Supplementary Note: Mutations at the interface of a minibinder and an acyl carrier protein

This site poses a mixed chemical problem: a nonpolar surface of leucine, isoleucine, valine, proline and phenylalanine is interspersed with glutamates and aspartates. A binder has to cover the greasy patches while coping with a strongly acidic neighborhood. The target is an acyl carrier protein from Lachnospiraceae, possibly one domain of a longer chain; such proteins carry growing acyl chains during fatty acid and polyketide synthesis. Structures and binding outcomes alike are computed, by scoring interfaces that a model builds; none is measured.

Target sequence: MILDDIKEIINETFKINKEIIEMGTPLYNGGLNLNSIQLLELTVSIEEYYEKEFNPDDLTEENFSNVEKLCQLIEEKLL

Starting design, a 67-residue minibinder: NAKELYKTLKAMLRILRELYAIVAEAEGDDDDDDDDSEEILEAIEELEEELDPLVKTIFKEQSEDDQ

Backbone model:
């Protein structure tokens, strides 16, 4: 499950409790409140986890707005 | 272009992660070496200041404005 993978990655990268991470949880401007550098850290951690690289054209504010959008991006573009 | 920028930003992030690890190790066991930690913290701040607008460029949009 991609959601379970994302929860693990966020927990290991940022020490954030997996229990507060849900599909609707915002990554920035609320929710996890990640800043721009932390969003890049998350991106790199995801790439290392799946051993795949994102196309930077897909790294947009919309795709990283919440956990659900991030999971959709991974499923459609990364995997 | 965005692909070269992305590669550069990842390389800079790796450097930043190494600096954080050095500071975390100094604080984890002993926090008696303030001079070395201060220089590393200053380098971290400079890298973050340079990284922040560049990362925002990646996540906002790919369009380039004329100068």
């Amino acid at each position: 499950m991609i959601l379970d993978d994302i929860k693990e990655i966020i927990n290991e990268t940022f020490k954030i409790n997996k229990e507060i991470i849900e599909m609707g949880t915002p990554l920035y401007n609320g929710g996890l409140n990640l800043n721009s550098i932390q969003l890049l850290e998350l991106t790199v951690s995801i790439e290392e986890y799946y051993e795949k690289e994102f196309n930077p054209d897909d790294l947009t504010e919309e795709n990283f707005s919440n956990v659900e959008k991030l999971c959709q991006l991974i499923e459609e573009k990364l995997l | 272009n965005a692909k070269e920028l992305y590669k550069t930003l990842k390389a800079m992030l790796r450097i930043l992660r190494e600096l954080y690890a050095i500071v975390a190790e100094a604080e984890g066991d002993d926090d008696d070496d303030d001079d070395d930690s201060e220089e590393i913290l200053e380098a971290i701040e400079e890298l973050e200041e340079e990284l922040d607008p560049l990362v925002k460029t990646i996540f906002k949009e790919q369009s380039e404005d004329d100068q």

In the starting design, two binder helices meet the target. On helix 1, Y6 contacts target L40, T43, E47, P56 and L59 and hydrogen-bonds to E47. K10 lies against V44 and forms salt bridges with E47 and E53, L13 covers L40, E41 and V44, and R14 and R17 pair with target E48. On helix 2, L51 meets I37, V55 meets S36 and L40, and F59 meets L39, L59 and F64. Each trial below is compared with the running best, which at first is this design.

Trial 1. The mutation is F59→Y, on helix 2, where the binder's F59 rests against target L39, L59 and F64. Given F59→Y, the variant is expected to roughly equal the running best in binding the target, so the starting design stands. In the model, Y59 keeps those three contacts, adds L40, and hydrogen-bonds to T43 and to the backbone of L39 and L40. Its own backbone also bonds with that of target E61, while binder Q62 loses D57. Tyrosine keeps the aromatic ring and adds a polar hydroxyl, which probably explains the new bonds; the contacts do not show why they bring no predicted gain.

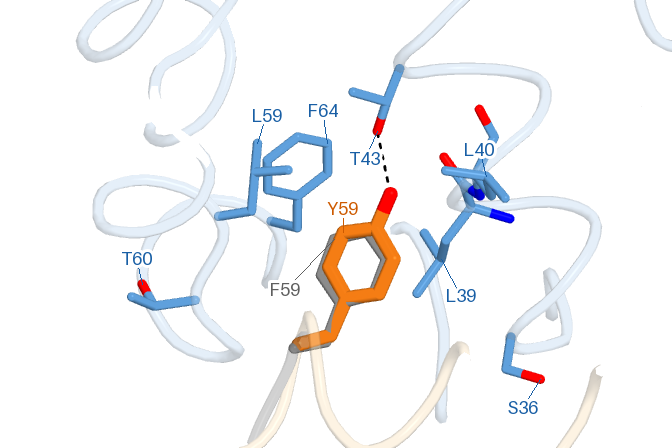
Close-up of F59→Y, with the old side chain in gray, the new one in orange and target residues, including L39, L40, T43 and F64, in blue. Dashes in these pictures mark polar contacts in a single prediction; some don't hold up in repeat predictions, and the text doesn't count them.

Trial 2. The mutations are Y6→F + D52→G + F59→M. Y6 has the broad contacts described above, D52 hydrogen-bonds to target S36, and F59 covers L39, L59 and F64. By the computation, Y6→F + D52→G + F59→M appears to compromise binding, and the starting design remains the running best. F6 keeps only P56 and L59, G52 makes slight contact with S36 and I37, and M59 touches L59, T60 and F64. K3 gains a salt bridge with D57, but K10 loses its bridge to E53, L51 leaves I37 and K56 leaves S36. Phenylalanine has no hydroxyl to bond with E47, a possible contributor, though the three mutations cannot be separated here.

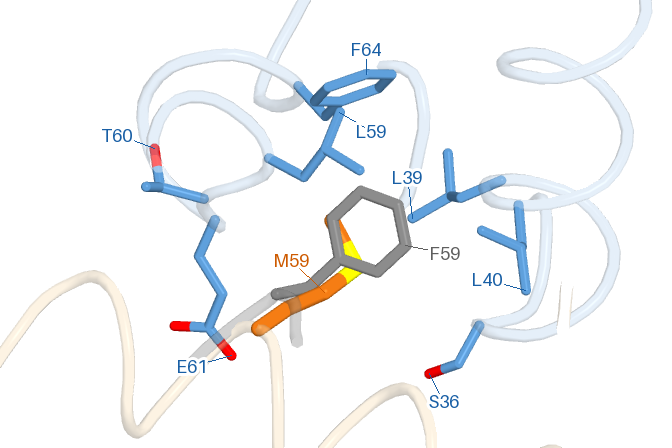
Close-up of F59→M, with target residues including L39, L59, T60 and F64.

Trial 3. The mutation is Y6→P, at the helix 1 tyrosine that spans L40, T43, E47, P56 and L59. Here is the call for Y6→P: predicted binding is down, and the starting design is kept. P6 touches only P56. Elsewhere, K10 loses its salt bridge with E53, K3 leaves P56 and Q62 leaves D57, while K60 gains target E61. Proline is smaller than tyrosine and has no hydroxyl, so it probably cannot replace either the broad nonpolar contact or the bond to E47. As a lone change, this trial ties the loss to position 6.

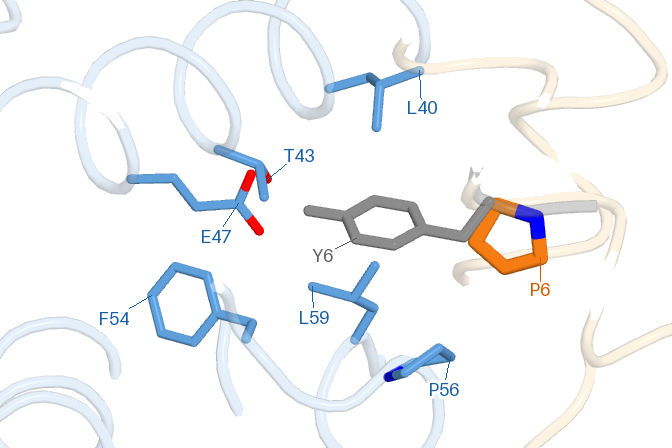
Close-up of Y6→P, with target residues including L40, T43, E47, P56 and L59.

Trial 4. The mutations are A2→M + R17→L + I58→F + S63→T. A2 touches target P56, R17 pairs with target E48, I58 covers L59, and S63 has no steady contact. Here is what A2→M + R17→L + I58→F + S63→T does to this binder: it is predicted to raise affinity, and all four mutations are carried forward in a new running best. F58 now covers both P56 and L59. M2 brushes P56 and D57, L17 only grazes E41, T63 remains without steady contact, and Y6 gives up L40. The larger aromatic F58 may help by covering more nonpolar surface, but the gain belongs to the group.

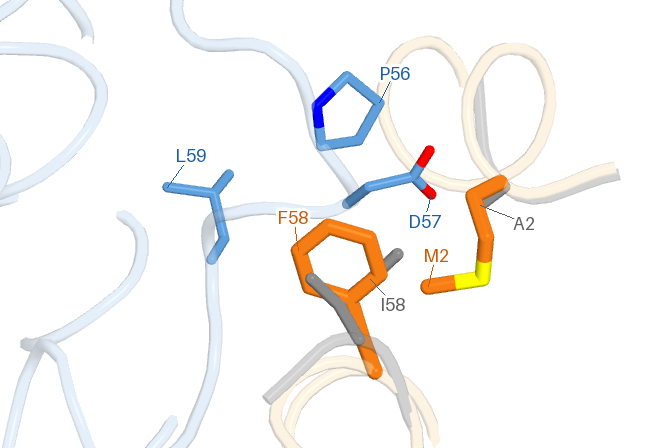
Close-up of I58→F and A2→M, with target residues P56, D57 and L59.

Trial 5. The mutations are Y6→V + K10→T + L13→D + E61→L. Y6 touches T43, E47, P56 and L59 and bonds to E47; K10 lies on V44 and pairs with E47 and E53; L13 covers L40, E41 and V44. The backbone of binder E61 hydrogen-bonds to target E61. Given Y6→V + K10→T + L13→D + E61→L, the model would expect binding that is greatly diminished, so the trial 4 design stays. The variant cannot be placed reliably, leaving no new contacts to read. One likely factor is D13, which would bring a negative charge toward target E41, but the four changes share the loss.

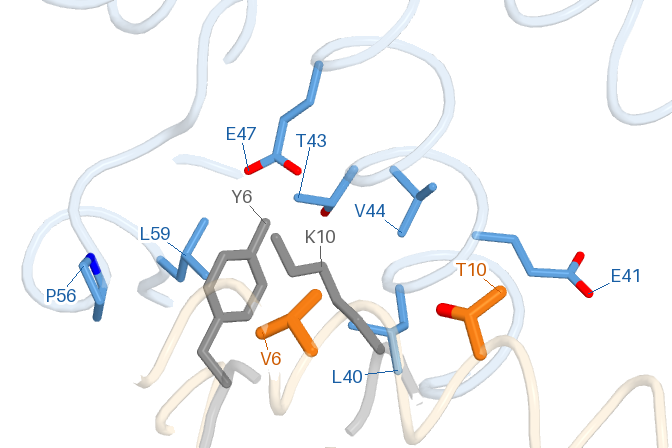
Close-up of Y6→V and K10→T, with target residues including T43, V44, E47, P56 and L59.

Trial 6. The mutations are R14→E + F58→L + E61→A. In the running best, R14 has no steady contact, F58 covers P56 and L59, and binder E61 meets target E61 through a backbone hydrogen bond. The R14→E + F58→L + E61→A combination is predicted to spare affinity for the target, and the running best is unchanged. L58 has only light contact with P56 and L59, and neither E14 nor A61 settles on the target. L9 and L51 both gain L40, nonpolar contacts that may offset what is lost.

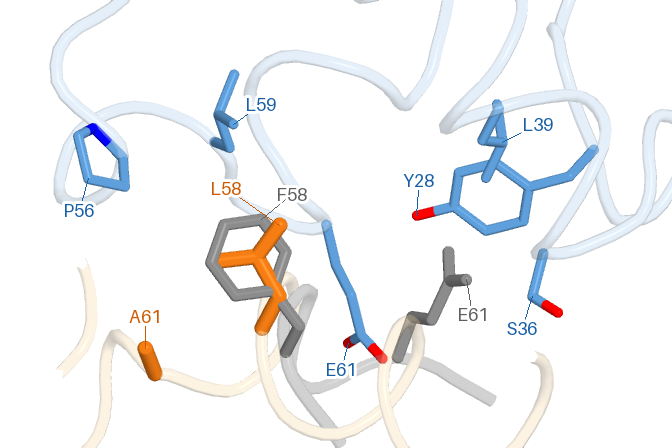
Close-up of F58→L and E61→A, with target residues including P56, L59 and E61.

Trial 7. The mutations are Y6→F + L9→M + L17→V + V55→I. Y6 touches T43, E47, P56 and L59 and bonds to E47, L9 grazes L40, L17 grazes E41, and V55 covers S36 and L40. Given Y6→F + L9→M + L17→V + V55→I, the variant is expected to come out about level with the running best in binding the target, which therefore stands. F6 keeps all four neighbors but not the hydrogen bond. M9 settles on L40, V17 still grazes E41, and I55 adds I37. L51 gains L40 and Q62 gains L59, while K10 loses E53 and F59 loses L39. The added nonpolar contact, partly from the larger I55, may balance the missing hydroxyl.

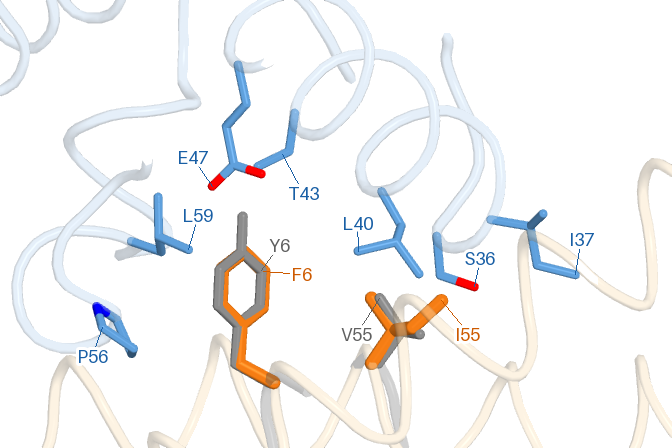
Close-up of Y6→F and V55→I, with target residues including I37, L40, E47, P56 and L59.

Trial 8. The mutations are D52→G + F59→M + Q62→A. D52 hydrogen-bonds to S36 through both backbone and side chain. F59 covers L39, L59, T60 and F64 and shares a backbone bond with target E61, which Q62 grazes. By the computation, D52→G + F59→M + Q62→A appears to boost binding, and all three join the running best. G52 keeps its backbone bond to S36, M59 touches L39, E61 and F64, and A62 sits against D57 and T60. L51 gains L40, and the T63 side chain bonds to the backbone of E61. Methionine, being nonpolar, plausibly preserves the greasy contact at position 59, but no single mutation can claim the gain.

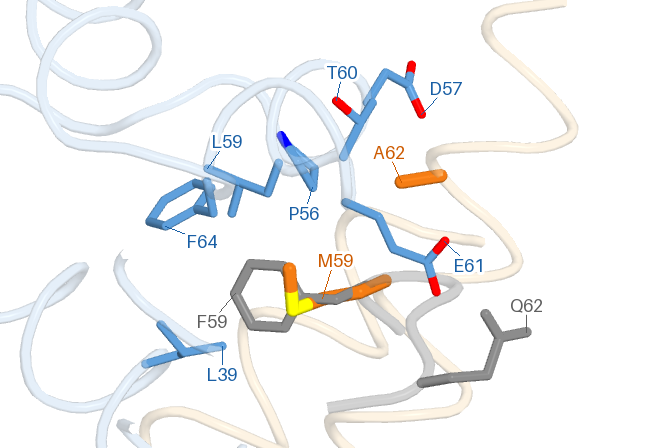
Close-up of F59→M and Q62→A, with target residues including L39, D57, T60, E61 and F64.

Trial 9. The mutations are K3→V + K10→R + V55→T + M59→A. K3 touches P56, K10 lies on V44 and pairs with E47 and E53, V55 covers S36 and L40, and M59 meets L39, E61 and F64. Here is the call for K3→V + K10→R + V55→T + M59→A: predicted binding is sharply down, and the trial 8 design is retained. No dependable placement emerges. Alanine offers much less nonpolar surface than methionine, which may contribute; arginine at least keeps the positive charge at position 10.

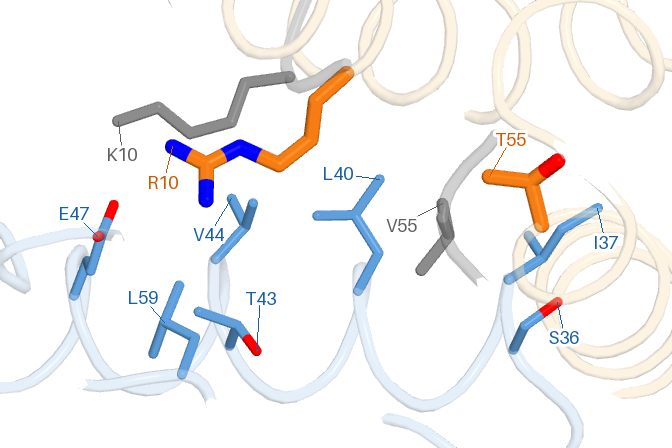
Close-up of K10→R and V55→T, laid onto the earlier design's pose, with target residues including S36, L40, V44 and E47.

Trial 10. The mutations are M2→A + Y6→N + M59→H. M2 touches P56, Y6 spans T43, E47, P56 and L59 with a hydrogen bond to E47, and M59 covers L39, E61 and F64. Here is what M2→A + Y6→N + M59→H does to this binder: it is predicted to lower affinity by a wide margin, and the running best is kept. The variant's position is too uncertain to assign contacts. Asparagine is smaller than tyrosine and lacks its ring, a likely handicap beside P56 and L59, though the other two changes may matter as much.

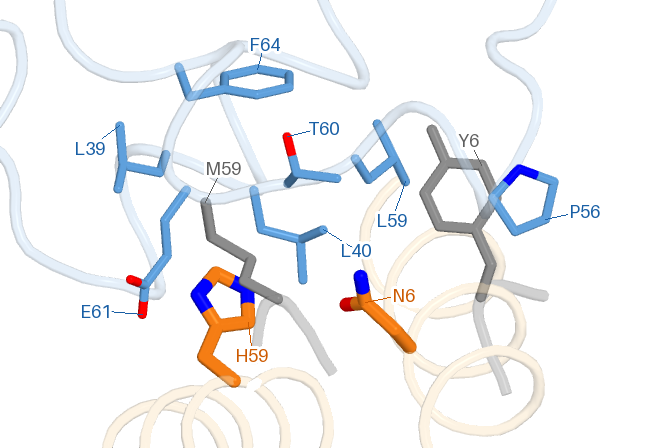
Close-up of Y6→N and M59→H, with target residues including L39, P56, L59, E61 and F64.

Trial 11. The mutation is L9→Y, on helix 1, where L9 only grazes target L40. Given L9→Y, the model would expect binding that is diminished, and L9 is retained. Y9 makes the same slight contact with L40, and no other contact changes, so the interface does not explain the loss. Tyrosine's greater size and polarity may suit this spot less well, but that is only a guess.

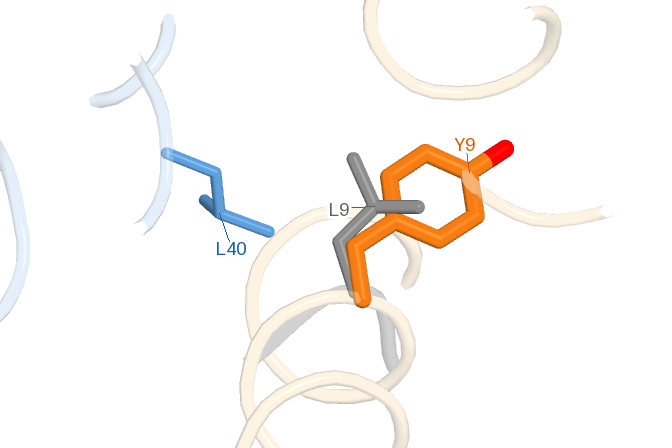
Close-up of L9→Y, with target residue L40.

Trial 12. The mutation is K10→N, at the lysine that lies on V44 and forms salt bridges with target E47 and E53. The K10→N mutation is predicted to compromise affinity for the target severely, and K10 stays. N10 has light contact with L40 and V44, and both salt bridges are gone. L9 gains L40, while M2 leaves P56. Asparagine carries no charge and cannot answer the two glutamates, the likeliest reason for the drop. Because this change is made alone, the loss traces to position 10.

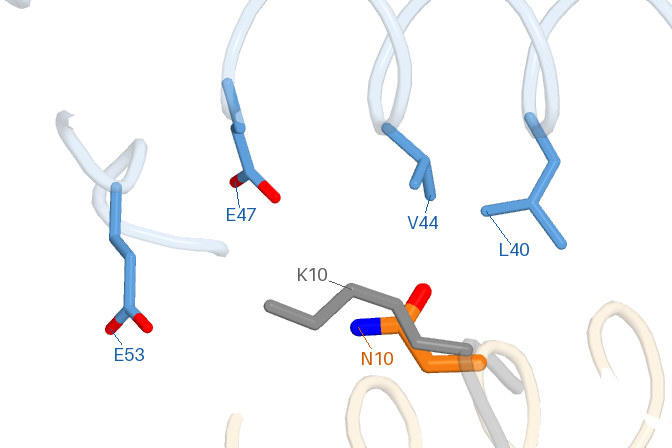
Close-up of K10→N, with target residues L40, V44, E47 and E53.

Trial 13. The mutations are E48→R + A62→G + D66→K. Binder E48 rests on I37, A62 on D57 and T60, and D66 grazes T60. Given E48→R + A62→G + D66→K, the variant is expected to fall short of the running best in binding the target, which remains the trial 8 design. R48 still meets I37, but G62 only skims T60 and K66 finds no steady partner. K60 gains target E61, L51 loses L40, and T63 loses its bond to the backbone of E61. Glycine has no side chain to fill alanine's place, which may be part of the cause.

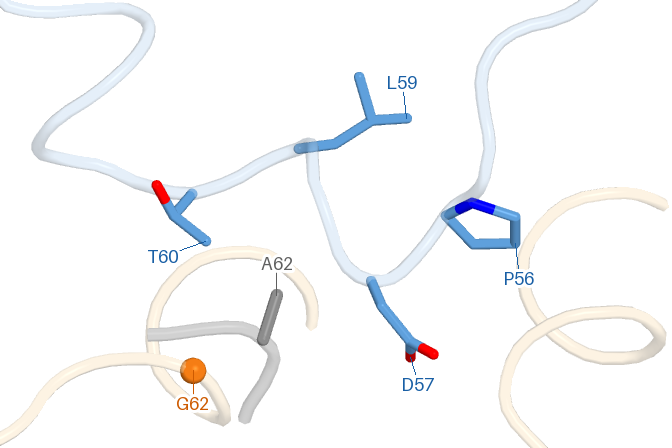
Close-up of A62→G, with target residues P56, D57, L59 and T60.

Trial 14. The mutations are E48→L + V55→K + M59→Q. Binder E48 touches I37, V55 covers S36 and L40, and M59 covers L39, E61 and F64. By the computation, E48→L + V55→K + M59→Q appears to compromise binding heavily, so none is adopted. The model gives no trustworthy arrangement for the variant. Lysine would place a charge where valine meets nonpolar L40, a probable but unisolated cause.

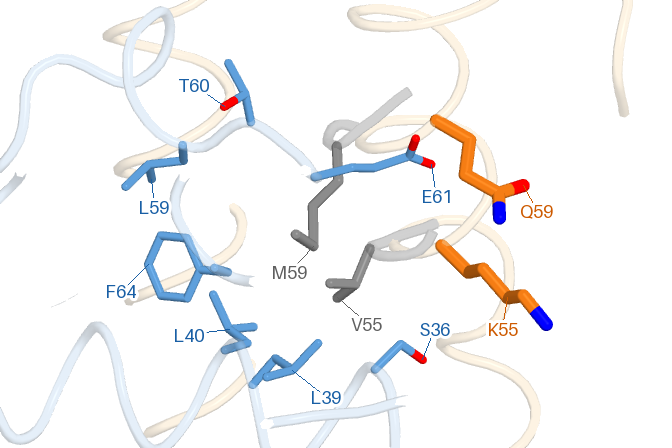
Close-up of M59→Q and V55→K, laid onto the earlier design's pose, with target residues including S36, L39, L40, E61 and F64.

Trial 15. The mutations are L9→D + L17→I + V55→D + K56→H. L9 grazes L40, L17 grazes E41, V55 covers S36 and L40, and K56 brushes S36. Here is the call for L9→D + L17→I + V55→D + K56→H: predicted binding is far down, and the running best holds. Again the variant has no reliable placement. Two new aspartates near nonpolar L40 are a likely problem, although the other changes cannot be cleared.

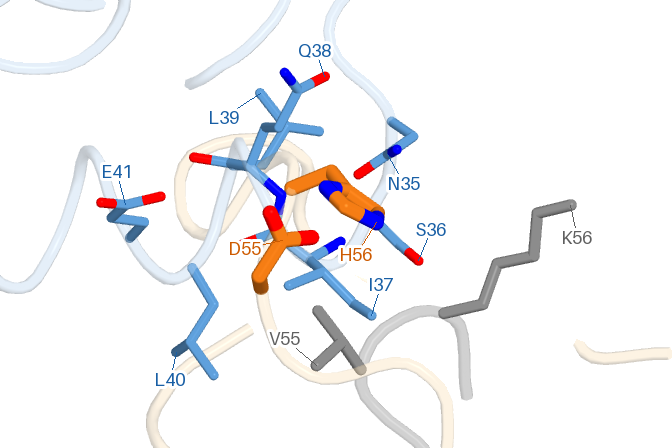
Close-up of V55→D and K56→H, laid onto the earlier design's pose, with target residues including S36, I37, L40 and E41.

Trial 16. The mutation is L51→E, on helix 2, where L51 covers target I37 and L40. Here is what L51→E does to this binder: it is predicted to lower affinity greatly, and L51 is kept. The model no longer places the binder with confidence. A charged glutamate is poorly suited to two nonpolar neighbors, the probable reason, and here the loss belongs to one position.

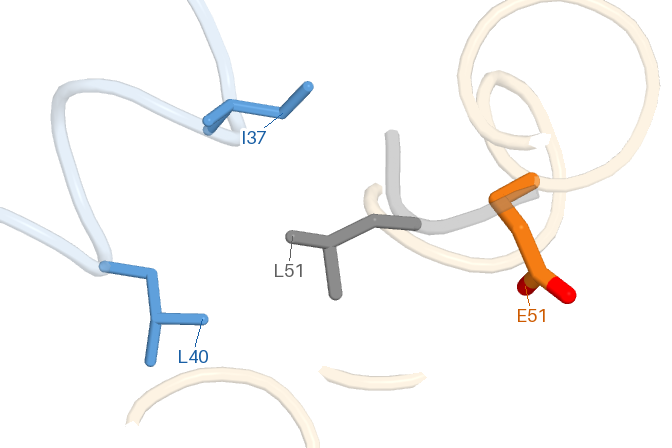
Close-up of L51→E, laid onto the earlier design's pose, with target residues I37 and L40.

Trial 17. The mutation is D66→N, near the end of the binder, where D66 grazes target T60. Given D66→N, the model would expect binding that is improved, and N66 enters the running best. The N66 side chain hydrogen-bonds to the backbone of D57. That new polar contact is the likely source of the gain, and no other mutation shares the credit.

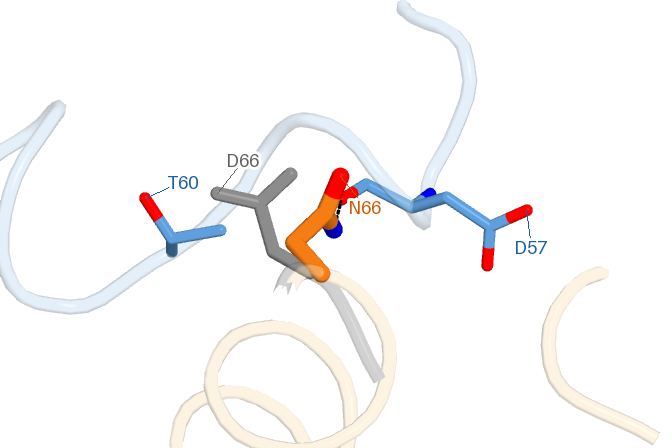
Close-up of D66→N, with target residues D57 and T60.

Trial 18. The mutations are L17→R + E48→I + F58→Y + K60→R. L17 grazes target E41, binder E48 rests on I37, F58 covers P56 and L59, and K60 brushes target E61. The L17→R + E48→I + F58→Y + K60→R combination is predicted to compromise affinity for the target severely, and the trial 17 design stays. R17 skims E41, V44 and S45, I48 still meets I37, and R60 still brushes E61. Y58 bonds to the backbone of P56 but no longer covers L59. R14 gains V44, while M2 loses P56, Y6 loses its packing against E47 and L16 loses I37. Tyrosine's added polarity may disturb the nonpolar contact at position 58, but the group cannot be untangled.

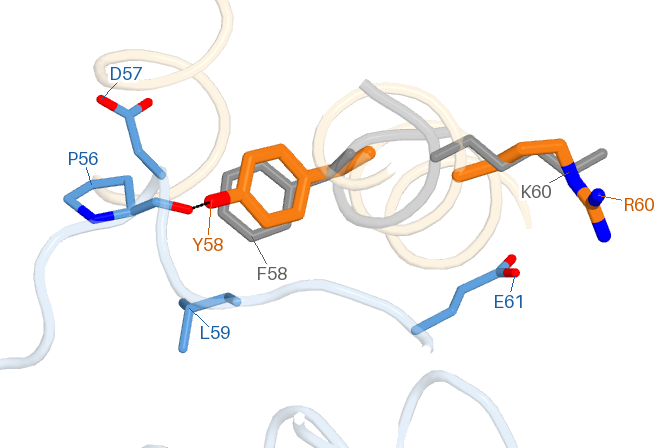
Close-up of F58→Y and K60→R, with target residues P56, D57, L59 and E61.

The overall best is the trial 17 design, which carries A2→M, R17→L, D52→G, I58→F, F59→M, Q62→A, S63→T and D66→N. It is predicted to bind far better than the starting design, through an interface modelled with confidence.

Final design: NMKELYKTLKAMLRILLELYAIVAEAEGDDDDDDDDSEEILEAIEELEEELGPLVKTFMKEATEDNQ

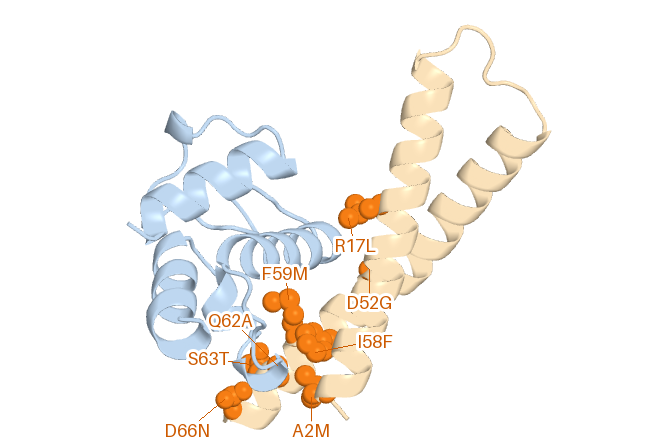
The whole final complex, with the target in pale blue, the binder in pale orange and the side chains that differ from the start as orange spheres.

What this target wants from a binder, as the predictions have it, is nonpolar cover with a few well-placed polar contacts. The firmest lessons come from mutations made alone. Position 10 needs a positive charge facing target E47 and E53, since asparagine costs a great deal; arginine appears only within a failing group, so lysine is the safer choice. Position 51 needs a nonpolar side chain against I37 and L40, and glutamate should be avoided. Position 6 favors a large aromatic ring over P56 and L59: proline loses, while phenylalanine falls in one group and holds level in another, leaving the value of the hydroxyl unsettled. Position 66 gains from asparagine, and position 9 prefers leucine to tyrosine.

Other lessons are more tentative because the changes came together. Position 55 appears to want a nonpolar side chain near L40: isoleucine is tolerated, while threonine, lysine and aspartate occur only in groups with large losses. Position 59 accepts phenylalanine, tyrosine or methionine beside L39 and F64, whereas alanine, histidine and glutamine all appear in failing groups. Phenylalanine at 58, glycine at 52 and alanine at 62 arrive with predicted gains, but their separate shares are unknown. Overall, the predictions favor keeping the lysine at position 10 and the nonpolar core on helix 2, and avoiding charge where the binder meets I37 and L40.